# Minibinder design review: UDP-N-acetylmuramoylalanyl-D-glutamyl-2,6-diaminopimelate--D-alanyl-D-alanine ligase

The target is UDP-N-acetylmuramoylalanyl-D-glutamyl-2,6-diaminopimelate--D-alanyl-D-alanine ligase from Lactobacillales.

Target sequence: MKLTIHEVAQVVGAKNDVSIFEDTQLEKAEFDSRLIATGDLFVPLKGARDGHDFIETAFENGATATLSEKEIANHPYILVDDVLAAFQSLASYYLEKMDVDVFAVTGSNGKTTTKDMLAHLLSTTYKTYKTQGNYNNEIGLPYTVLHMPEGTEKLVLEMGQDHLGDIHLLSELAHPKQPS

Starting binder sequence: RKRFFKLYIESDEELVKVVAKVAAVIVKKSNEDPKSFKKFARKALIKFFEKEGFPDEDDYIEFLEEVLEEVER

Co-folded model of the target and the binder:
Amino acid sequence: MKLTIHEVAQVVGAKNDVSIFEDTQLEKAEFDSRLIATGDLFVPLKGARDGHDFIETAFENGATATLSEKEIANHPYILVDDVLAAFQSLASYYLEKMDVDVFAVTGSNGKTTTKDMLAHLLSTTYKTYKTQGNYNNEIGLPYTVLHMPEGTEKLVLEMGQDHLGDIHLLSELAHPKQPS
Amino acid sequence: RKRFFKLYIESDEELVKVVAKVAAVIVKKSNEDPKSFKKFARKALIKFFEKEGFPDEDDYIEFLEEVLEEVER
């Protein structure tokens, strides 16, 4: 994603003074501490366990900074009230910054097959990226956006069966008063 | 400016509109006649729809004609 610590902090509305940290460029935003590589931003999400419990592991694996709902000693951090909301806001900012057309597929059965068909047709002419695996929910959609390759021209997003939640999330990411 | 396409699919009519939107994007980039899309799309879509119950060539032709009509609107 090639954003700096201070840029991310501004986008997500950091609660702490990040100017005390070096303004280092971040590689990927990653929520699984086991997938952290050198230069990554750790995104501690809540799930079966609280991702904040893995912040030290993320830095051991090479994280440059972390989002956090708590003050962090001895590491660069970006303090926010809600890490998931910050992650989604960051994805919305990045999508706005990218020059990409978005095809968001929702509905009943056949969404994955339809997404694959549309991405296949688009890829005959454009550099195309699509939802990977089952990354189609409130975490998977912002993850897909932030992991989109540079120079992607068309983005095909699959939204999950929770149609109402997916519409709201897409609205926040894509500024939905404009989809046609 | 960036374009956003929200694609909701519950019926064959909605699928036609979805494919037409993708076709319009491809046609505009290529600056080609919409019929050029029909030729390439026919081959790609035959395999796709064989599992969905479009075994008859007339069904594929009718579907692609509906897509072209929608693109030209």

All structures here are computed, so every effect on binding is a prediction rather than a measurement.

## 1. L7E

Binder Leu7, in strand 1, has no assignable contacts because the starting design does not dock reliably. With glutamate there, the candidate ranks lower and is dropped. Its placement is also uncertain, so contacts cannot explain the decline.

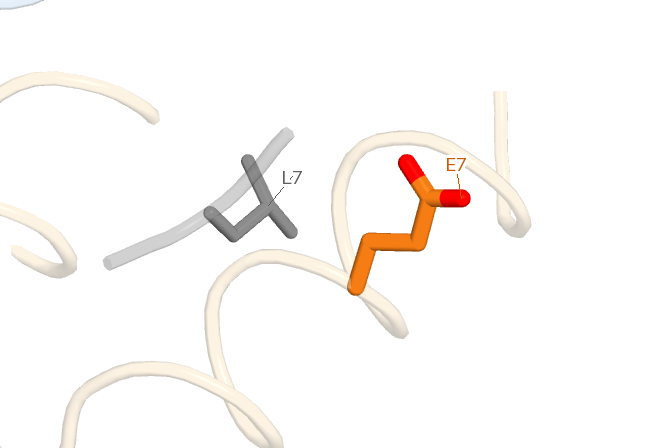
L7E with the old binder overlaid on the new pose, the old side chain gray and the new one orange; target residues, blue in other close-ups, are too distant to draw. These views use one predicted model apiece and draw its polar contacts as dashes; some don't hold up in repeat predictions, and the text doesn't count them.

## 2. L7F

The same unplaced Leu7 becomes phenylalanine. This change is predicted to be advantageous and gives the new working design. Phe7 rests against target Phe103 and Leu118, while its backbone hydrogen-bonds to those of target Ala104 and Thr106. The ring probably anchors the binder strand alongside the target strand by filling a hydrophobic site.

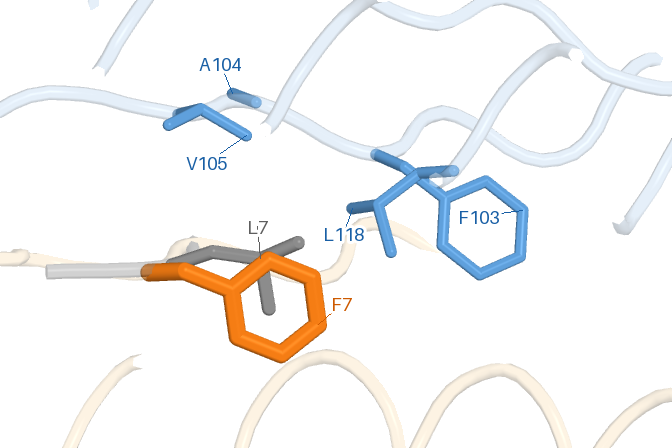
L7F beside target Phe103, Ala104, Val105 and Leu118.

## 3. F5Y

Binder Phe5, in strand 1, lies against target Phe103 and pairs its backbone with target Val102 and Ala104. Tyrosine is predicted to be tolerated, leaving the working design unchanged. It keeps those contacts, suggesting that the hydroxyl adds little.

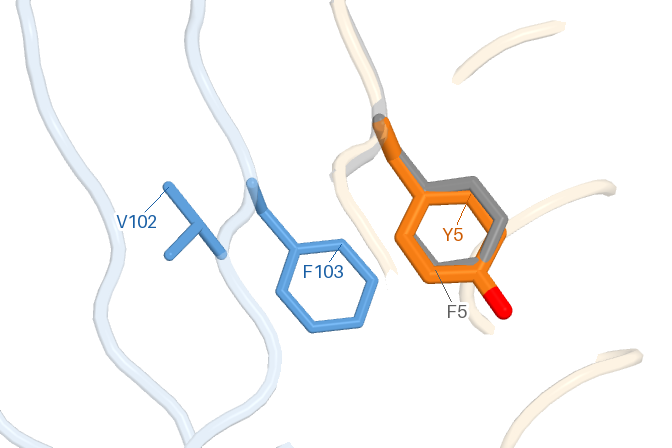
F5Y beside target Val102 and Phe103.

## 4. F7I, F40M and F48H

Binder Phe7 touches target Phe103 and Leu118. In helix 2, Phe40 meets target Thr124, and Phe48 covers target Asp116, Met117 and His120. Replacing all three rings is computed to be unfavorable, so they stay. The candidate no longer docks reliably, plausibly through lost hydrophobic packing, though no single change can be blamed.

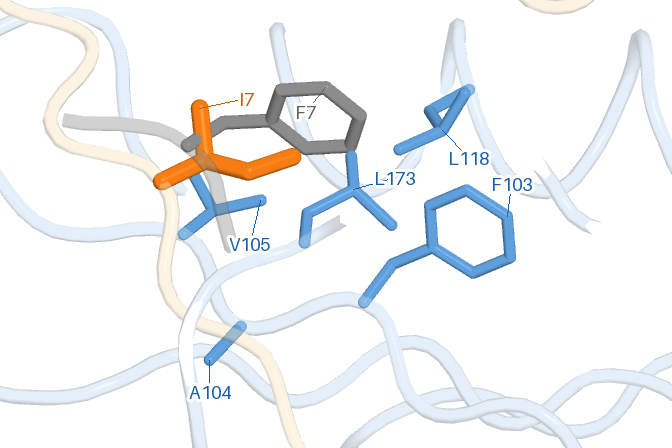
F7I among target Phe103, Val105, Leu118 and Leu173.

## 5. R1E and F7L

Binder Arg1, in the opening loop, grazes target Asp99 and Asp101, while Phe7 sits against target Phe103 and Leu118. The pair ranks lower and is set aside. No dependable pose remains, as with Leu7 at the start. Losing the ring is the likely cause, although glutamate near the target's aspartates may add repulsion.

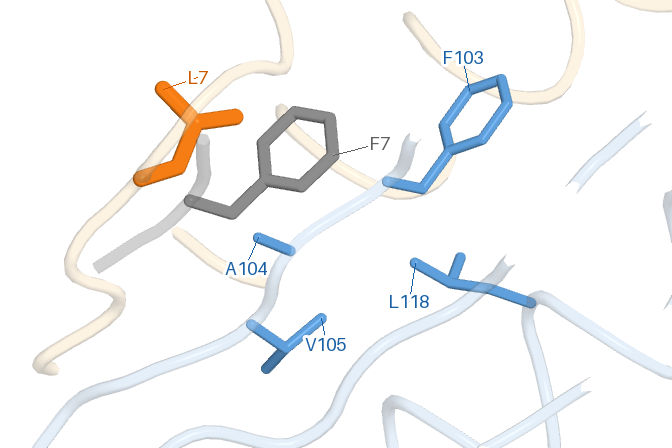
F7L overlaid on the earlier pose, with target Phe103, Ala104, Val105 and Leu118.

## 6. L15M and V19T

In binder helix 1, Leu15 contacts target Thr114, and Val19 brushes target Met117, Leu118 and Leu121. Together the changes are computed to be favorable, and both join the working design. Met15 now reaches target Thr113, Thr19 settles against target Met117, and binder Ile9 gains contact with target Gly110 and Thr114. The helix and strand may seat more closely, but the two contributions cannot be separated.

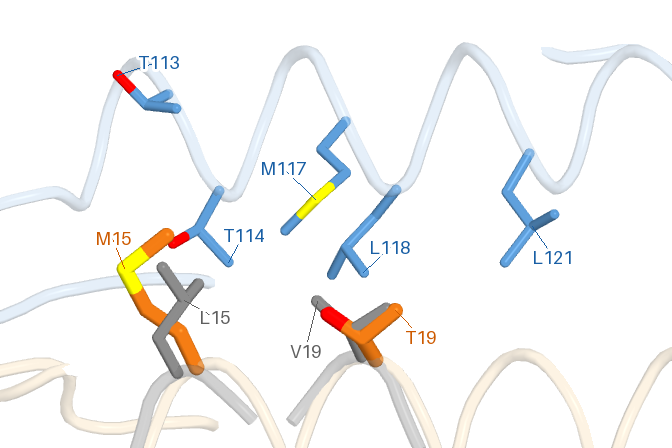
L15M and V19T with target Thr113, Thr114, Met117, Leu118 and Leu121.

## 7. F5Y and F40Y

Binder Phe5 lies against target Phe103, and Phe40 against target Thr124. Adding a hydroxyl to each is predicted to be damaging, and neither is kept. Tyr5 preserves its contacts, but Tyr40 has no lasting partner. Binder Val25 and Lys29 lose target Tyr126, with Lys29 instead forming a salt bridge to target Asp101 near the like-charged Lys154. Since F5Y alone is neutral in candidate 3, F40Y is the likelier cause.

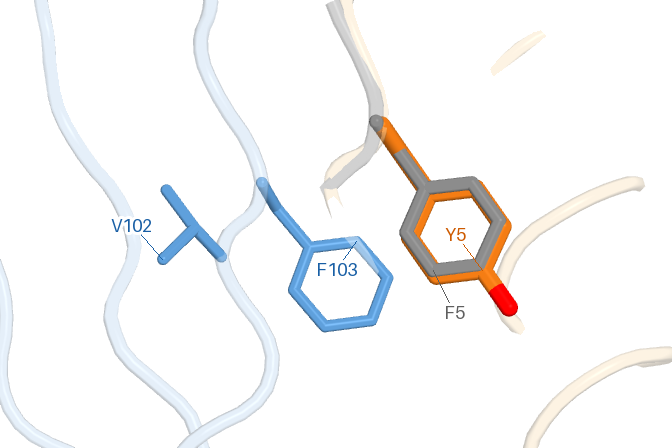
F5Y with target Val102 and Phe103.

## 8. K2W and K29L

Binder Lys2, in the loop, hydrogen-bonds to the backbone of target Leu95 and Met98, and Lys29 in helix 1 leans on target Tyr126. The candidate ranks about level and is not adopted. Trp2 only skims target Asp101, Leu29 makes glancing contacts, and binder Val25 loses its hydrogen bond to target Tyr126. These lysine contacts appear dispensable.

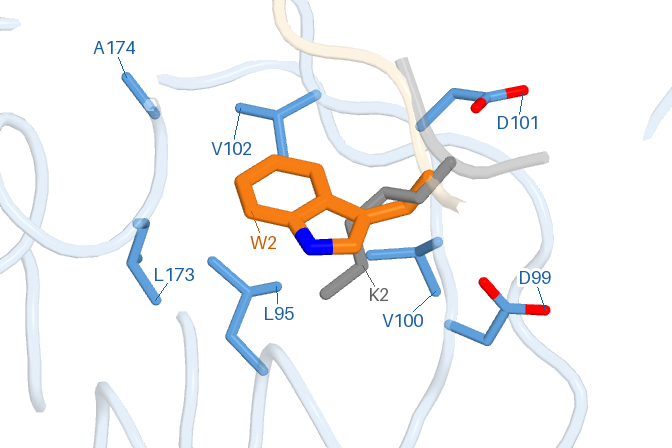
K2W near target Leu95, Asp99, Asp101 and Val102.

## 9. F7W and L45M

Binder Phe7 now rests on target Phe103, and Leu45 in helix 2 on target Met117. These changes are predicted to be severely damaging and are discarded. The binder loses its defined placement. Tryptophan may be too bulky beside the paired strands, although L45M could contribute.

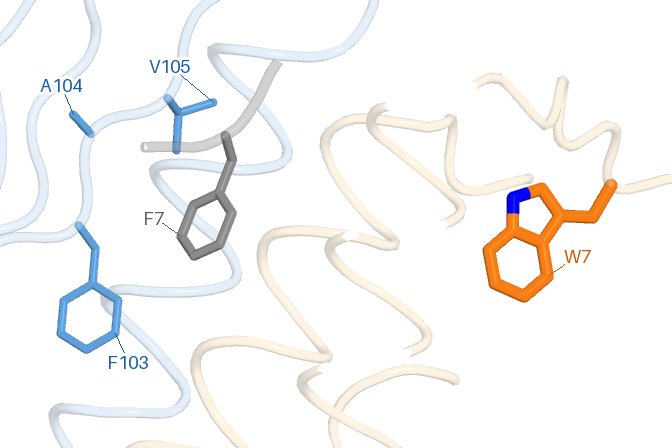
F7W overlaid on the earlier pose, with target Phe103, Ala104 and Val105.

## 10. F4T

Binder Phe4, in strand 1, contacts target Val102 and Ala174. Threonine ranks far lower, and the working design stands. Docking becomes uncertain, suggesting that this version of the binder depends on the ring's hydrophobic contact.

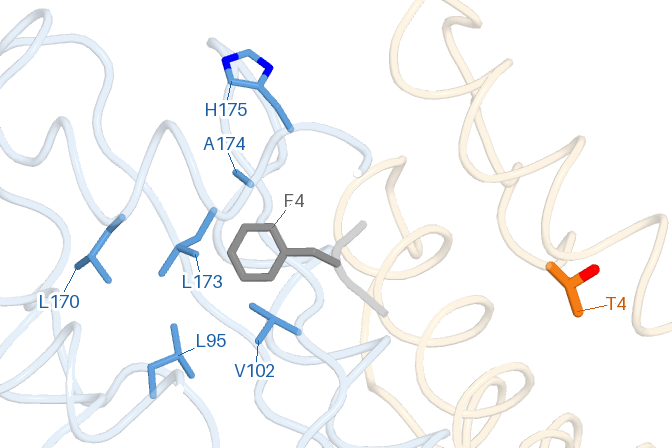
F4T overlaid on the earlier pose, near target Val102, Leu170, Leu173 and Ala174.

## 11. F4T, V18A and K47I

Binder Phe4 contacts target Val102 and Ala174, Val18 in helix 1 meets target Leu118, and Lys47 in helix 2 grazes target His120. The combination ranks higher and becomes the working design. Thr4 retains only Val102, Ala18 still meets Leu118, and Ile47 remains marginal at His120. These contacts do not explain the reversal from F4T alone. A smaller residue at position 18 might let the helix sit closer, but that change is not isolated.

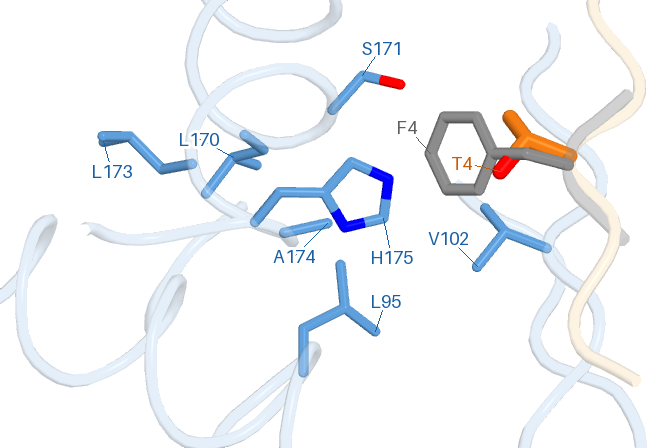
F4T near target Leu95, Val102, Leu170 and Ala174.

## 12. Y8F and F48T

Binder Tyr8, in strand 1, lies over target Thr106 and Gly107 and hydrogen-bonds to target Gln161. Binder Phe48 spans target Thr113, Asp116, Met117 and His120. The pair is computed to be unfavorable and is dropped. Phe8 keeps its neighbors without the hydrogen bond, Thr48 reaches only Met117, and binder Ala44 loses its backbone bond to His120. Both reduced coverage and lost hydrogen bonds may matter.

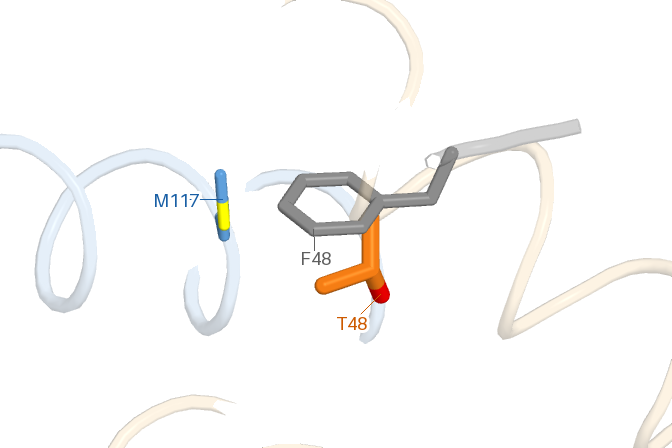
F48T beside target Met117, with the old binder overlaid on the new pose.

## 13. F5V and F48L

Binder Phe5 touches target Phe103, while Phe48 covers the target helix from Thr113 to His120. With smaller aliphatic residues at both, the candidate ranks far lower and is rejected. Val5 keeps its strand contacts, but Leu48 loses steady contact and the pose shifts. Binder Arg3 loses its salt bridge to target Asp101, and binder Met15 leaves target Thr113. This points toward F48L without clearing F5V.

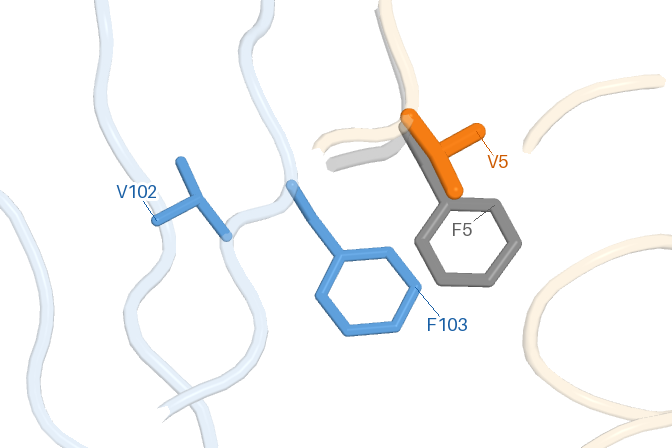
F5V beside target Val102 and Phe103.

## 14. I9V

Binder Ile9, in strand 1, pairs its backbone with target Thr106 and Ser108 and nestles against target Gly110 and Thr114. Valine is predicted to be damaging, so isoleucine stays. Val9 keeps these contacts and adds a backbone bond to target Asn109, but binder Phe48 and Phe49 lose target Thr113 and Met117, respectively. The shorter side chain may draw the strand inward at the expense of helix 2.

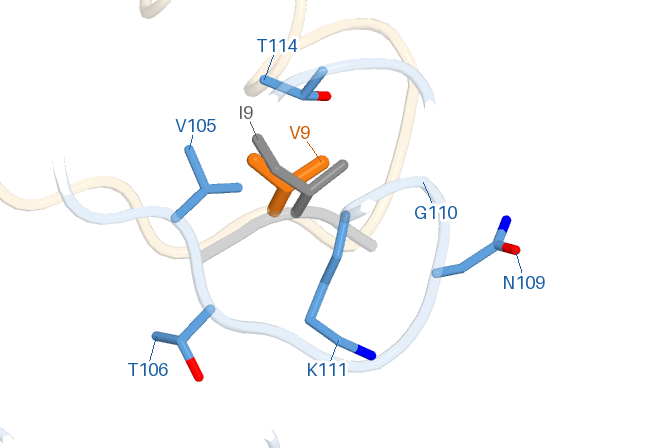
I9V among target Thr106, Asn109, Gly110 and Thr114.

## 15. I9M and A18Q

Binder Ile9 sits against target Gly110 and Thr114, and Ala18 against target Leu118. Lengthening both is computed to be strongly unfavorable, and neither change is retained. No reliable pose emerges. Glutamine may crowd a hydrophobic contact with a polar group, and methionine may fit less well than branched isoleucine.

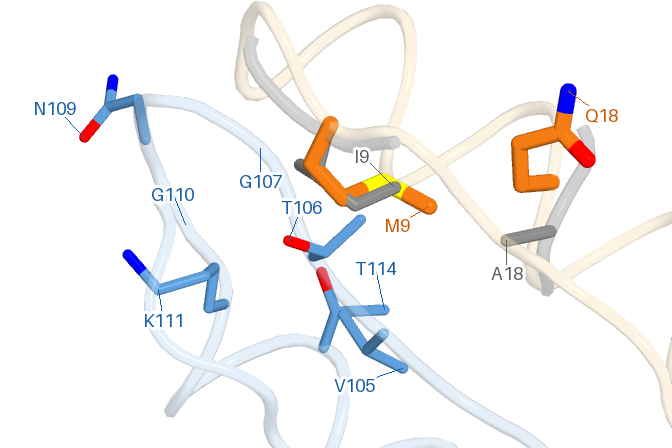
I9M and A18Q with target Val105, Thr106, Gly110 and Thr114.

## 16. I9L and F48H

Binder Ile9 contacts target Gly110 and Thr114, and Phe48 contacts target Thr113, Asp116, Met117 and His120. This candidate ranks far lower, leaving the working design as it is. Leu9 trades Gly110 for target Val105, while His48 hydrogen-bonds to His120 but loses Thr113. Binder Met15, Thr19 and Ala44 also lose contacts on that target helix. The added polar bond apparently cannot offset the disturbed packing, which either change could cause.

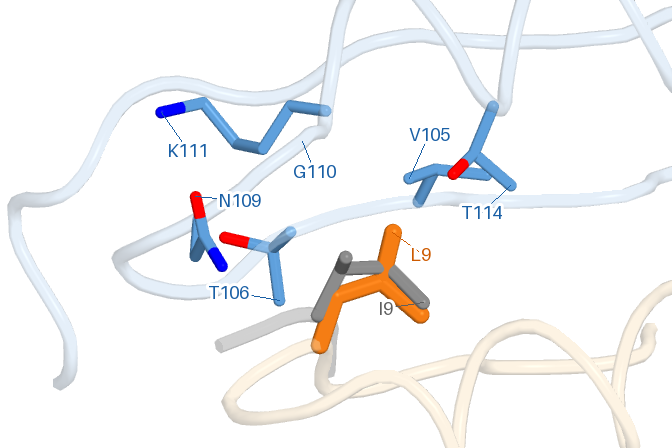
I9L among target Val105, Asn109, Gly110 and Thr114.

## 17. S30R and E50K

Neither binder Ser30 in helix 1 nor Glu50 in helix 2 contacts the target consistently. The changes are predicted to be advantageous, and both are kept. Arg30 lies against target Thr125 and hydrogen-bonds to it, while Lys50 stays unengaged. Binder Lys29 also gains target Thr125, and binder Lys6 reaches target Leu170. Arginine's reach is a plausible explanation, though a charge effect from E50K remains possible.

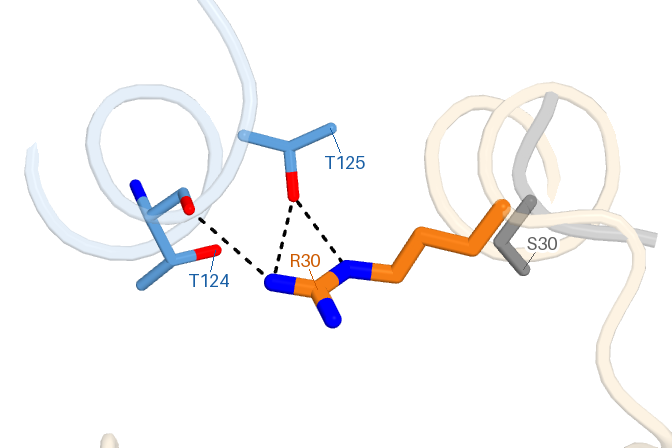
S30R beside target Thr124 and Thr125.

## The resulting design

Candidate 17 is the best overall, ranking far above the start with a confidently predicted interface. It carries F4T, L7F, L15M, V18A, V19T, S30R, K47I and E50K.

Final binder sequence: RKRTFKFYIESDEEMVKATAKVAAVIVKKRNEDPKSFKKFARKALIIFFKKEGFPDEDDYIEFLEEVLEEVER

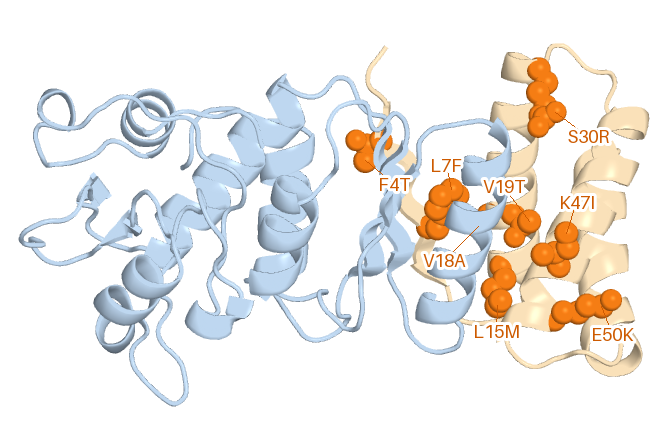
The final complex, with the target pale blue, the binder pale orange and side chains that differ from the start as orange spheres.

## What this target wants

The predictions favor a binder strand paired with the target backbone from Val102 to Ser108. Phenylalanine at binder position 7 and isoleucine at 9 have the clearest support, each from a single change. Position 5 accepts phenylalanine or tyrosine.

They also favor hydrophobic coverage of the target helix from Thr113 to Thr125. Binder Phe48 spreads across it, supported by Met15, a small Ala18, Val22, Ile26, Phe40, Leu45 and Phe49, with Arg30 adding a hydrogen bond at the edge. Every candidate replacing Phe40 or Phe48 ranks lower, though each includes other changes.

The models argue against charged or aliphatic residues at binder position 7, probably tryptophan there too, and against reshaping Ile9. Thr4 is supported only alongside Ala18 and Ile47. Extra hydrogen bonds are not predicted to help where they come with lost packing on the target helix.